Mutational analysis of an antibody Fv designed against a YbaB/EbfC family protein

The target is a YbaB/EbfC DNA-binding family protein from Kibdelosporangium.

Target sequence: MSPSLDDLAALHRRVAEISVSVTAPRKIVTVTVGQHGQITDLQFPSSAYLGLTPADLATTVMRTLRQAQAQARERVATLLAPVVPPHFDLTGPLPVETDEPDESGIFRKLIS

Starting Fv, numbered sequentially along each chain: VH: EVQLVESGGGLVQPGGSLRLSCAASGFDLSDHFMHWVRQAPGKGLEWVASIRPLFGLPSYADSVKGRFTISADTSKNTAYLQMNSLRAEDTAVYYCAREDDHIFDYWGQGTLVTVSS VL: DIQMTQSPSSLSASVGDRVTITCRASQSINIWLAWYQQKPGKAPKLLIYSATTLQSGVPSRFSGSRSGTDFTLTISSLQPEDFATYYCQQLSDDPLTFGQGTKVEIK

The two are predicted to dock like this:
């Protein structure tokens, strides 16, 4: 069953609304990312970070960011699975090259 | 190469005191959170205390607050657990464990503490 | 405090069986869960961290999964050396609580 234009528009809005937050152990840091893995927020929810050296803190932030990006990719893939042919691979990065939060690249591949 | 060796366990009467040691080798103690975890005979694992030796900031389980003190001597690469006002329910094997990046990757062999009349 | 409810408390299985052990967290711990194996008289050994990541040197028959606050350790084909007690531990918030353990015995 091919998706309607209304279905694709609704899907575009749902993907654009994706926001994933991950909090590191001991509440060291919370990182929030959008549907493209772009950082939209970074918070220190407590004073727990004071128990880390700057190097340890930087490592923790980067690992938390990578986890948030992975979870965002998984959520995008889950949303797109129903409208993508079974053989289309959603496990890799989406072909998004601009700040615009849409899925025009993947839809172009689907209709070409 | 990473090793943790506990010592200082033994038999003690209720109300008594013991000091446990955790000698570390193969890594710098000051670079890690160190933990004590205990296991009563036939029971599960219970976290007891943590310290980051570089900053000297300890944390404790509610069951031991005010009675136990975790400390470290980085010049000896050794963590300690001072146990005061011991109770029968403190009877357990006490393990020390290293935390690397939020996981307890290395554990010592444990030392038995028995609190009995 | 975060409670970790582990089930079953014990199970009997034969070599070659698929074994599944579950832990449920009383609140969100994201992925910050570890699984340990403990044999009698020995210290716990780390198997899996971050819910699904296999520790170096751990056989691939061990795997972890997560669904919300439910976490599963699976042994795809039980070996004689896998008869042990298994514990989960949350590392999200102090106190760093463990599940009660699951004893896996020979049938």
């Amino acid at each position: 069953m091919s998706p309607s234009l209304d279905d694709l528009a609704a899907l575009h809005r749902r993907v654009a609304e994706i926001s994933v937050s991950v909090t590191a152990p001991r509440k060291i840091v919370t990182v929030t990312v959008g549907q493209h893995g772009q950082i939209t927020d970074l918070q220190f929810p407590s004073s727990a970070y004071l128990g880390l050296t700057p190097a340890d803190l930087a490592t923790t932030v980067m690992r938390t960011l990578r986890q948030a990006q992975a979870q965002a990719r998984e959520r995008v893939a889950t949303l797109l699975a129903p409208v993508v042919p079974p053989h289309f691979d959603l496990t890799g990065p989406l072909p998004v090259e601009t700040d615009e939060p849409d899925e025009s690249g993947i839809f172009r591949k689907l209709i070409s | 190469e990473v090793q943790l060796v506990e010592s200082g366990g033994g038999l003690v009467q209720p109300g008594g005191s013991l000091r446990l040691s955790c000698a570390a080798s193969g890594f710098d103690l000051s670079d890690h959170f160190m933990h004590w975890v205990r296991q009563a005979p036939g029971k599960g694992l219970e976290w007891v205390a943590s310290i980051r030796p570089l900053f000297g900031l300890p944390s404790y389980a509610d069951s031991v607050k005010g009675r136990f003190t975790i400390s470290a001597d980085t010049s000896k690469n050794t963590a300690y657990l001072q146990m005061n006002s011991l109770r029968a329910e403190d009877t357990a094997v006490y393990y020390c464990a290293r935390e690397d990046d939020h996981i307890f990757d290395y554990w010592g062999q444990g030392t038995l503490v028995t609190v009995s009349s | 405090d975060i409670q970790m409810t582990q089930s079953p408390s014990s199970l009997s299985a034969s070599v070659g069986d698929r074994v599944t052990i579950t832990c449920r967290a009383s609140q969100s711990i994201n992925i910050w869960l570890a699984w340990y194996q403990q044999k009698p008289g020995k210290a716990p050994k780390l198997l899996i961290y971050s819910a699904t990541t296999l520790q170096s040197g751990v056989p691939s028959r061990f795997s972890g999964s997560r669904s919300g606050t439910d976490f599963t350790l699976t042994i795809s084909s039980l070996q004689p050396e896998d008869f042990a007690t298994y514990y989960c531990q949350q590392l999200s918030d102090d106190p760093l609580t463990f599940g009660q353990g699951t004893k896996v015995e020979i049938k």

All structures and effects described here are computed predictions, and none has been measured in an experiment.

(1) VH p.Arg52Tyr is predicted to diminish binding relative to its parent, the starting Fv. In CDR-H2, VH Arg52 forms a salt bridge with target Asp56 and a hydrogen bond to the backbone of target Gly51. Neutral tyrosine cannot preserve the charge pair, a likely cause of the loss, although the variant cannot be placed reliably on the target. Arginine is retained.

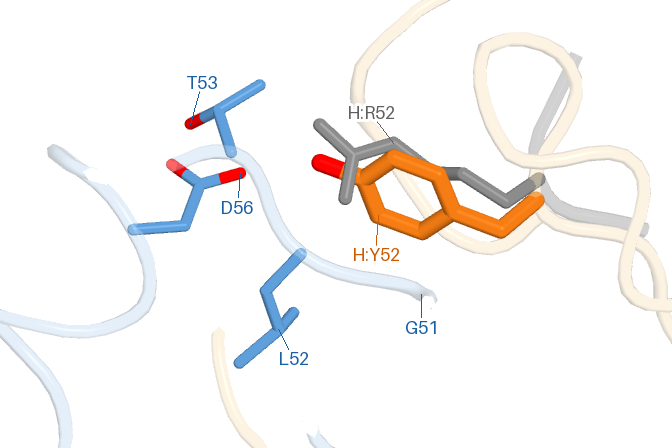
VH p.Arg52Tyr is overlaid on the parent's pose near target Gly51 and Asp56, with the old side chain gray, the new one orange and target residues blue. Dashes in these pictures mark polar contacts in a single prediction; the text goes by what most predictions agree on, which may be fewer bonds.

(2) With VL p.Trp32Tyr, predicted binding is much weaker. The parent's CDR-L1 tryptophan hydrogen-bonds to the backbone of target Thr23 and lies against target Ala24 and Pro25. The variant has no dependable bound model, but the result suggests that a smaller aromatic ring with a differently placed donor cannot replace the indole. The parent is unchanged.

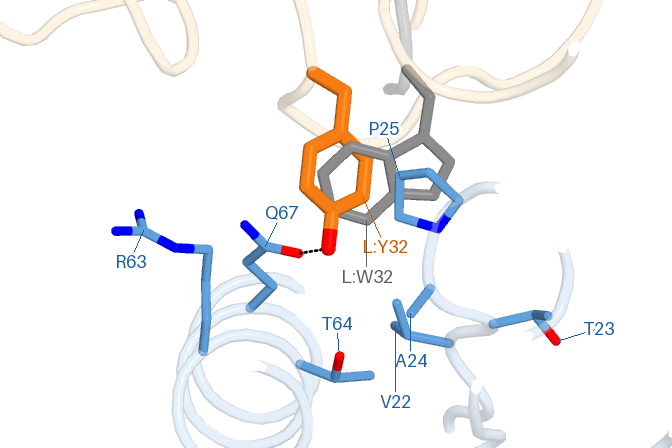
VL p.Trp32Tyr is shown with target Thr23, Ala24, Pro25 and Gln67.

(3) VH p.Phe33Trp + VH p.Phe55Pro + VL p.Ile31Pro leaves predicted binding about the same. VH residue 33 (CDR-H1) still rests against target Arg26, and VL residue 31 (CDR-L1) against target Gln67. In CDR-H2, VH Phe55 covers target Gly51, Leu52 and Thr53, whereas proline only grazes Gly51. Elsewhere, target Arg63 gains a hydrogen bond with the VH Asp101 backbone and contact with VH Ile103, while VL Asn30 shifts its hydrogen bond from target Gln71 to the target Thr23 backbone. Gains and losses may cancel, and the mutations are not carried forward.

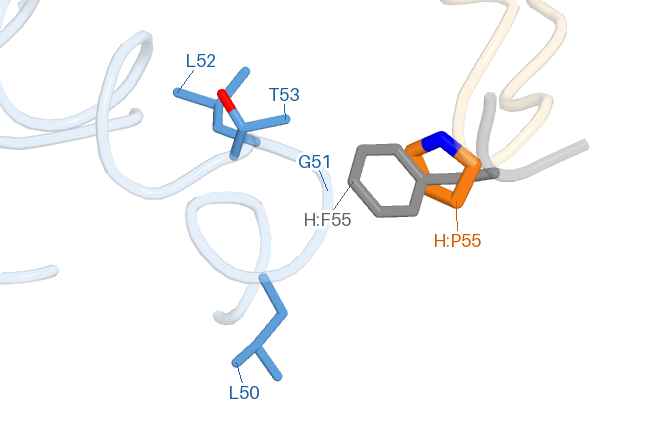
VH p.Phe55Pro is shown beside target Leu50, Gly51, Leu52 and Thr53.

(4) VL p.Asp93Tyr is predicted to destabilize the complex. This CDR-L3 aspartate forms a salt bridge with Lys27 in a target loop. The variant's bound arrangement is uncertain, but removing the negative charge opposite the lysine plausibly accounts for the effect. Aspartate stays.

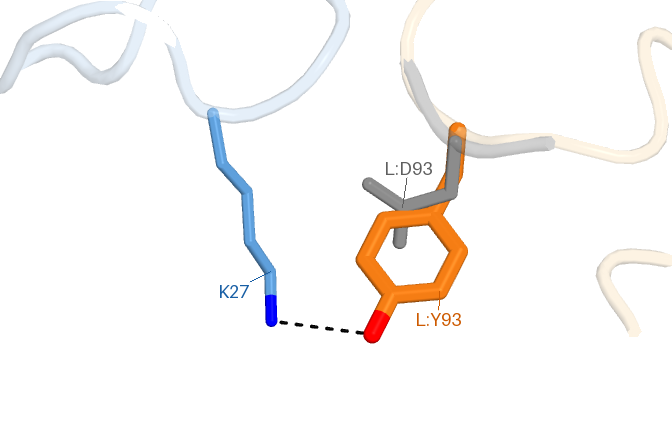
VL p.Asp93Tyr is shown with target Lys27.

(5) VL p.Trp32Gln is predicted to diminish binding sharply. Glutamine can donate a hydrogen bond, as the indole does to the target Thr23 backbone, but offers no broad ring face to target Ala24 and Pro25. Its contacts cannot be assigned with confidence. A donor alone appears insufficient, and the variant is dropped.

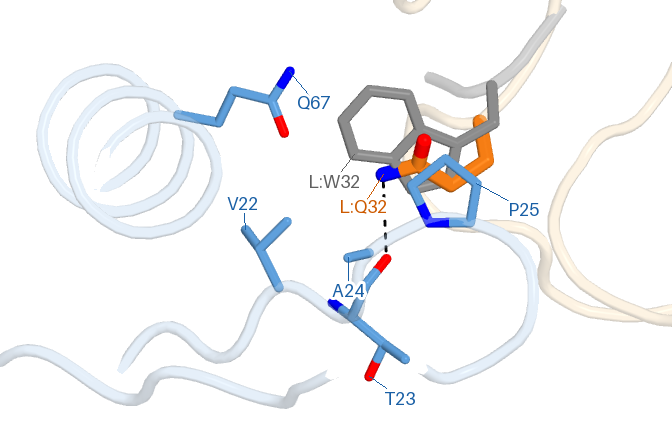
VL p.Trp32Gln is shown near target Thr23, Ala24, Pro25 and Gln67.

(6) For VL p.Trp32Leu, predicted binding is far weaker, and the parent is kept. Leucine is hydrophobic but neither flat nor able to hydrogen-bond through its side chain, and no trustworthy complex emerges. Together, the tyrosine, glutamine and leucine variants suggest that target Thr23 to Pro25 needs the indole's combination of size, shape and donor geometry.

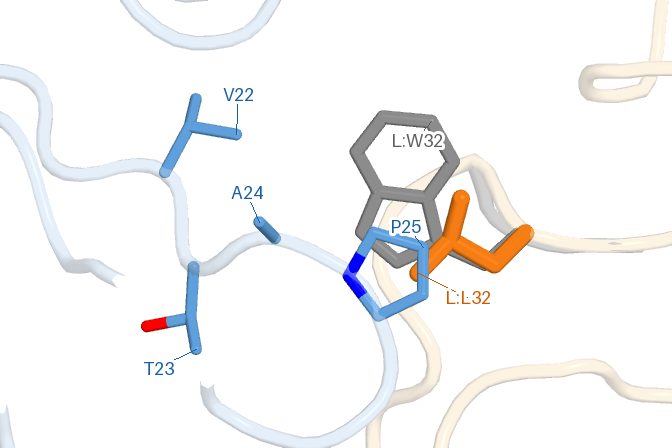
VL p.Trp32Leu is overlaid on the parent's pose beside target Val22, Thr23, Ala24 and Pro25.

(7) VH p.Arg52Asp is predicted to destabilize the complex severely. It replaces the cationic partner of target Asp56 with a short acid, unlikely to preserve the bond to the target Gly51 backbone either. The binding geometry is unresolved, but charge repulsion could explain why aspartate costs more than tyrosine. Arginine again remains.

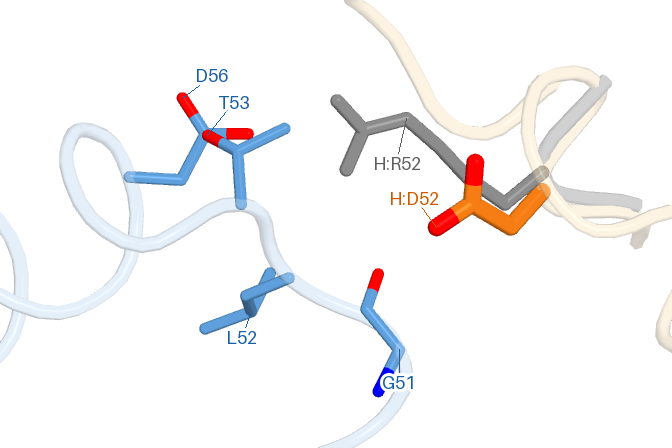
VH p.Arg52Asp is overlaid on the parent's pose near target Gly51, Leu52, Thr53 and Asp56.

(8) VH p.His102Tyr is predicted to boost binding. The CDR-H3 histidine lies against target Pro25. Tyrosine keeps that contact, extends to target Arg26 and Thr60, and hydrogen-bonds to the threonine. The longer, hydroxyl-tipped side chain appears to bridge the target's loop and a neighboring helix. This variant becomes the parent.

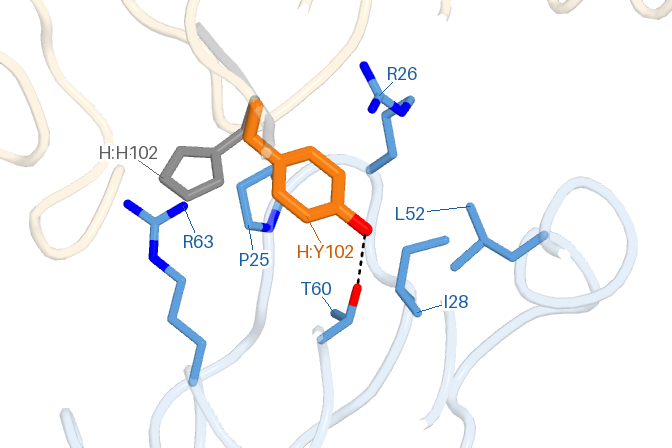
VH p.His102Tyr is shown among target Pro25, Arg26, Ile28 and Thr60.

(9) With VL p.Leu91Tyr, predicted binding is much stronger. The CDR-L3 leucine only brushes target Pro25 and Arg26, whereas tyrosine sits against the proline and forms a main-chain hydrogen bond with the arginine's backbone. VH Tyr102 now also reaches target Ile28, and VL Asp93 lies against target Lys27. VH Phe33 trades target Arg26 for Gly51, and VH Asp101 loses its packing against target Arg63 while keeping their salt bridge. Aromatic rings pair well with proline, and this one probably helps seat the whole target loop. The mutation joins the parent.

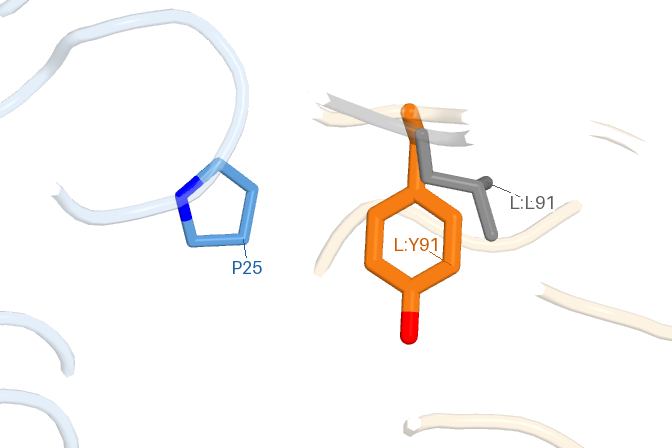
VL p.Leu91Tyr is shown with target Pro25.

(10) VH p.Asp101His has no appreciable effect on predicted binding. This CDR-H3 position exchanges its salt bridge with target Arg63 for packing against Thr59 and Arg63 on the target helix. The bond between the backbones of VL Tyr91 and target Arg26 is also lost. The trade appears even, and the parent stands.

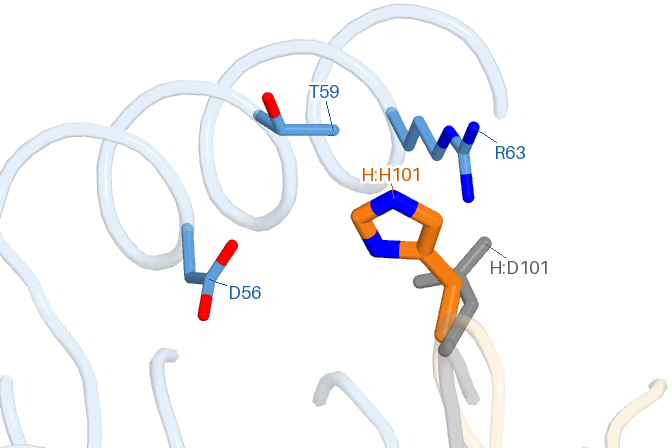
VH p.Asp101His is shown beside target Asp56, Thr59 and Arg63.

(11) After VL p.Ser92Thr, predicted binding is essentially unchanged. The CDR-L3 serine pairs its backbone with that of target Arg26, and threonine keeps this hydrogen bond and adds a similar one with target Lys27. Main-chain bonding may explain the tolerance, though not why the added bond brings no benefit. Serine is kept.

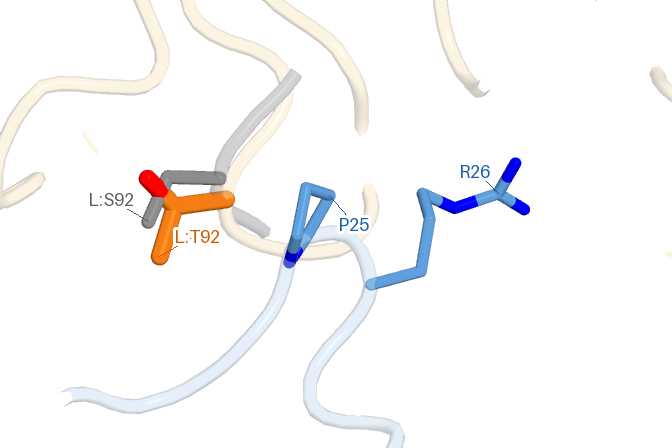
VL p.Ser92Thr is shown with target Pro25 and Arg26.

(12) VH p.Tyr102Leu is predicted to diminish binding greatly. Leucine retains contact with target Pro25 but gives up target Arg26, Ile28 and Thr60, including the hydrogen bond. VL Tyr91 loses its backbone bond to target Arg26, VL Asp93 no longer lies against target Lys27, and VH Phe33 returns from target Gly51 to Arg26. The tyrosine thus seems to support neighboring contacts as well as its own, and it is retained.

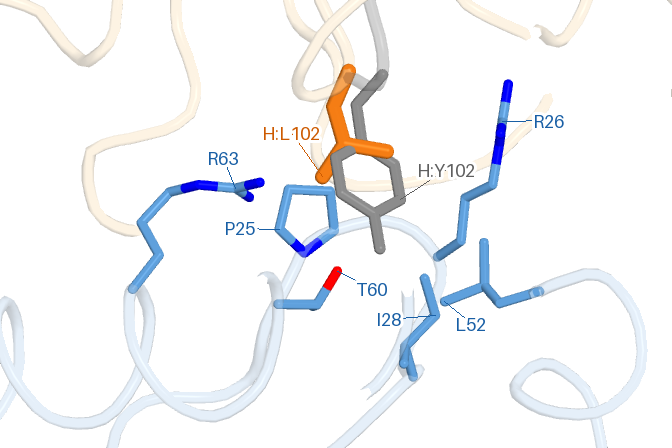
VH p.Tyr102Leu is shown among target Pro25, Arg26, Ile28 and Thr60.

(13) For VH p.Tyr102Asn + VL p.Tyr91Phe + VL p.Asp94Gly, predicted binding is weaker. VH Asn102 keeps only target Pro25. VL Phe91 still meets that proline but lacks the backbone bond to target Arg26, and glycine removes the salt bridge between VL Asp94 (CDR-L3) and the same arginine. VH Phe33 also leaves target Gly51, and VL Leu96 leaves target Arg26. A looser hold on the target loop is a likely cause, but the mutations' individual shares are unknown. None is adopted.

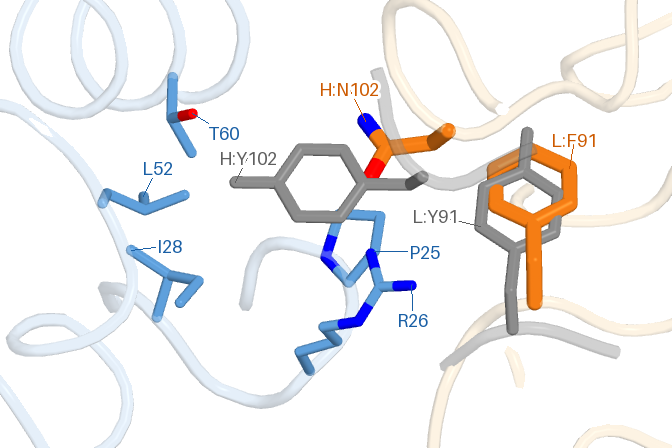
VH p.Tyr102Asn + VL p.Tyr91Phe is shown with target Pro25, Arg26, Ile28 and Thr60.

(14) VH p.Asp101His + VL p.Ile31Val + VL p.Asp94Leu is predicted to stabilize the complex. Both aspartates give up salt bridges for packing, VH His101 against target Thr59 and Arg63, and VL Leu94 against target Arg26. VL Val31 maintains contact with target Gln67. The VL Tyr91 backbone still bonds to target Arg26, though no longer to its main chain, while packing is lost between VH Phe33 and target Gly51 and between VL Asp93 and target Lys27. Since the histidine alone is neutral in variant 10, the gain probably requires one or both VL mutations, perhaps because leucine suits the aliphatic stem of target Arg26. All three pass into the parent.

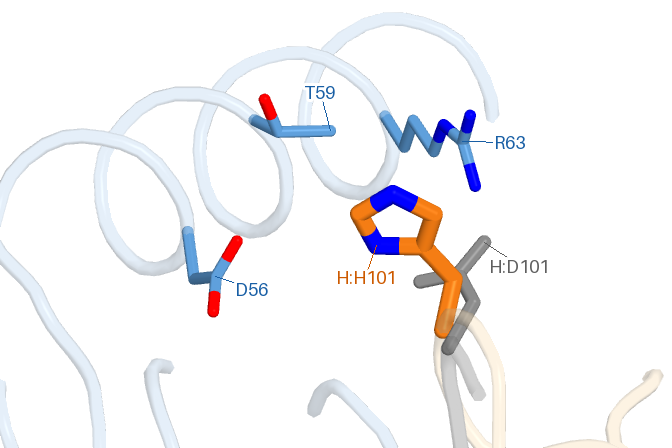
VH p.Asp101His is shown near target Asp56, Thr59 and Arg63.

(15) VL p.Ser92Thr, made on this new parent, is predicted to be neutral for binding. Serine and threonine form the same backbone hydrogen bond with target Arg26, consistent with a position that acts through its main chain. The mutation is not retained.

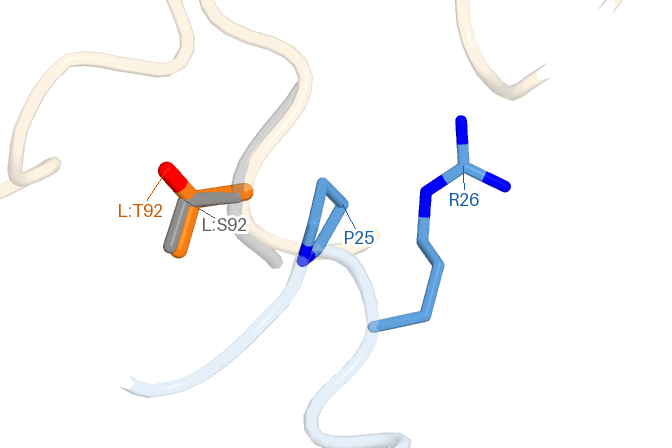
VL p.Ser92Thr is shown beside target Pro25 and Arg26.

(16) With VH p.Asp28Thr + VH p.Phe55Asn + VH p.Leu57Ile, predicted binding stays level with the parent's. VH residue 28 (CDR-H1) has no persistent target contact in either form. In CDR-H2, the phenylalanine's coverage of target Gly51, Leu52 and Thr53 shrinks to a glancing contact with Gly51, and VH residue 57 loses its own marginal touch there. These contacts appear dispensable, although compensation among the mutations is possible. The parent is unchanged.

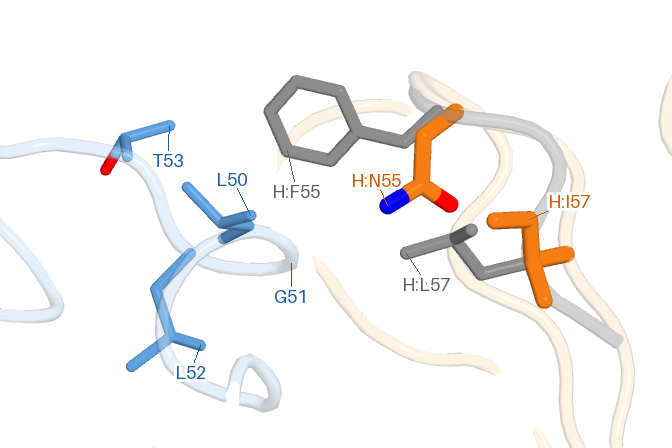
VH p.Phe55Asn + VH p.Leu57Ile is shown with target Leu50, Gly51, Leu52 and Thr53.

(17) VH p.Phe55Asn alone makes little difference to predicted binding. Asparagine merely skims target Leu50 and Gly51, where the ring rests on target Gly51 to Thr53. In agreement with variants 3 and 16, this suggests that the aromatic contact contributes little. The mutation is not adopted.

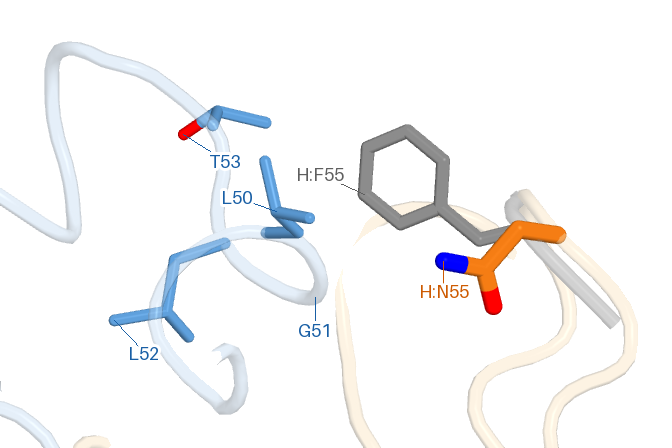
VH p.Phe55Asn is shown beside target Leu50, Gly51, Leu52 and Thr53.

The best design overall is variant 14, which carries VH p.Asp101His + VH p.His102Tyr + VL p.Ile31Val + VL p.Leu91Tyr + VL p.Asp94Leu. Its predicted binding is much stronger than that of the starting Fv, and its interface is modelled with confidence.

Final Fv: VH: EVQLVESGGGLVQPGGSLRLSCAASGFDLSDHFMHWVRQAPGKGLEWVASIRPLFGLPSYADSVKGRFTISADTSKNTAYLQMNSLRAEDTAVYYCAREDHYIFDYWGQGTLVTVSS VL: DIQMTQSPSSLSASVGDRVTITCRASQSINVWLAWYQQKPGKAPKLLIYSATTLQSGVPSRFSGSRSGTDFTLTISSLQPEDFATYYCQQYSDLPLTFGQGTKVEIK

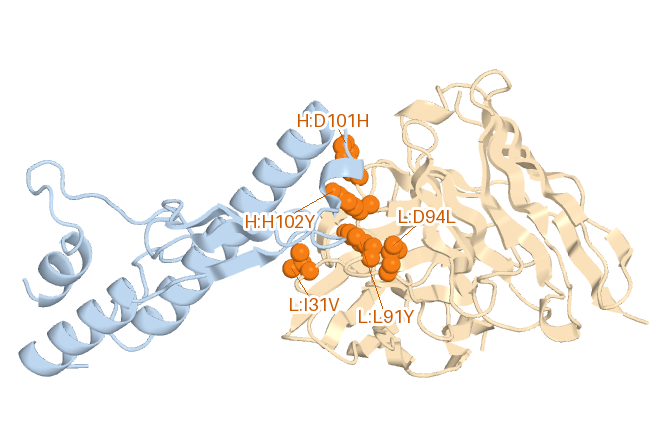
The final complex is shown with the target pale blue, the Fv pale orange and side chains that differ from the start as orange spheres.

The predictions favor a binder that surrounds target Pro25 with aromatic side chains that also support hydrogen bonds. VL Trp32 bonds to the target Thr23 backbone, VH Tyr102 reaches target Thr60, and VL Tyr91 engages target Arg26 through its main chain, as does serine or threonine at VL 92. They also favor complementary charges, with VH Arg52 opposite target Asp56 and VL Asp93 opposite target Lys27. VH Glu99 pairs with target Arg26, although no variant tests it.

Other positions are more permissive. Packing residues can replace the acids at VH 101 and VL 94, the latter tested only in combination, and VH 55 needs no aromatic ring. The changes to avoid, on these predictions, are smaller side chains at VL 32 or VH 102, a return to leucine at VL 91, loss of charge at VH 52 or VL 93, and especially an acid facing target Asp56.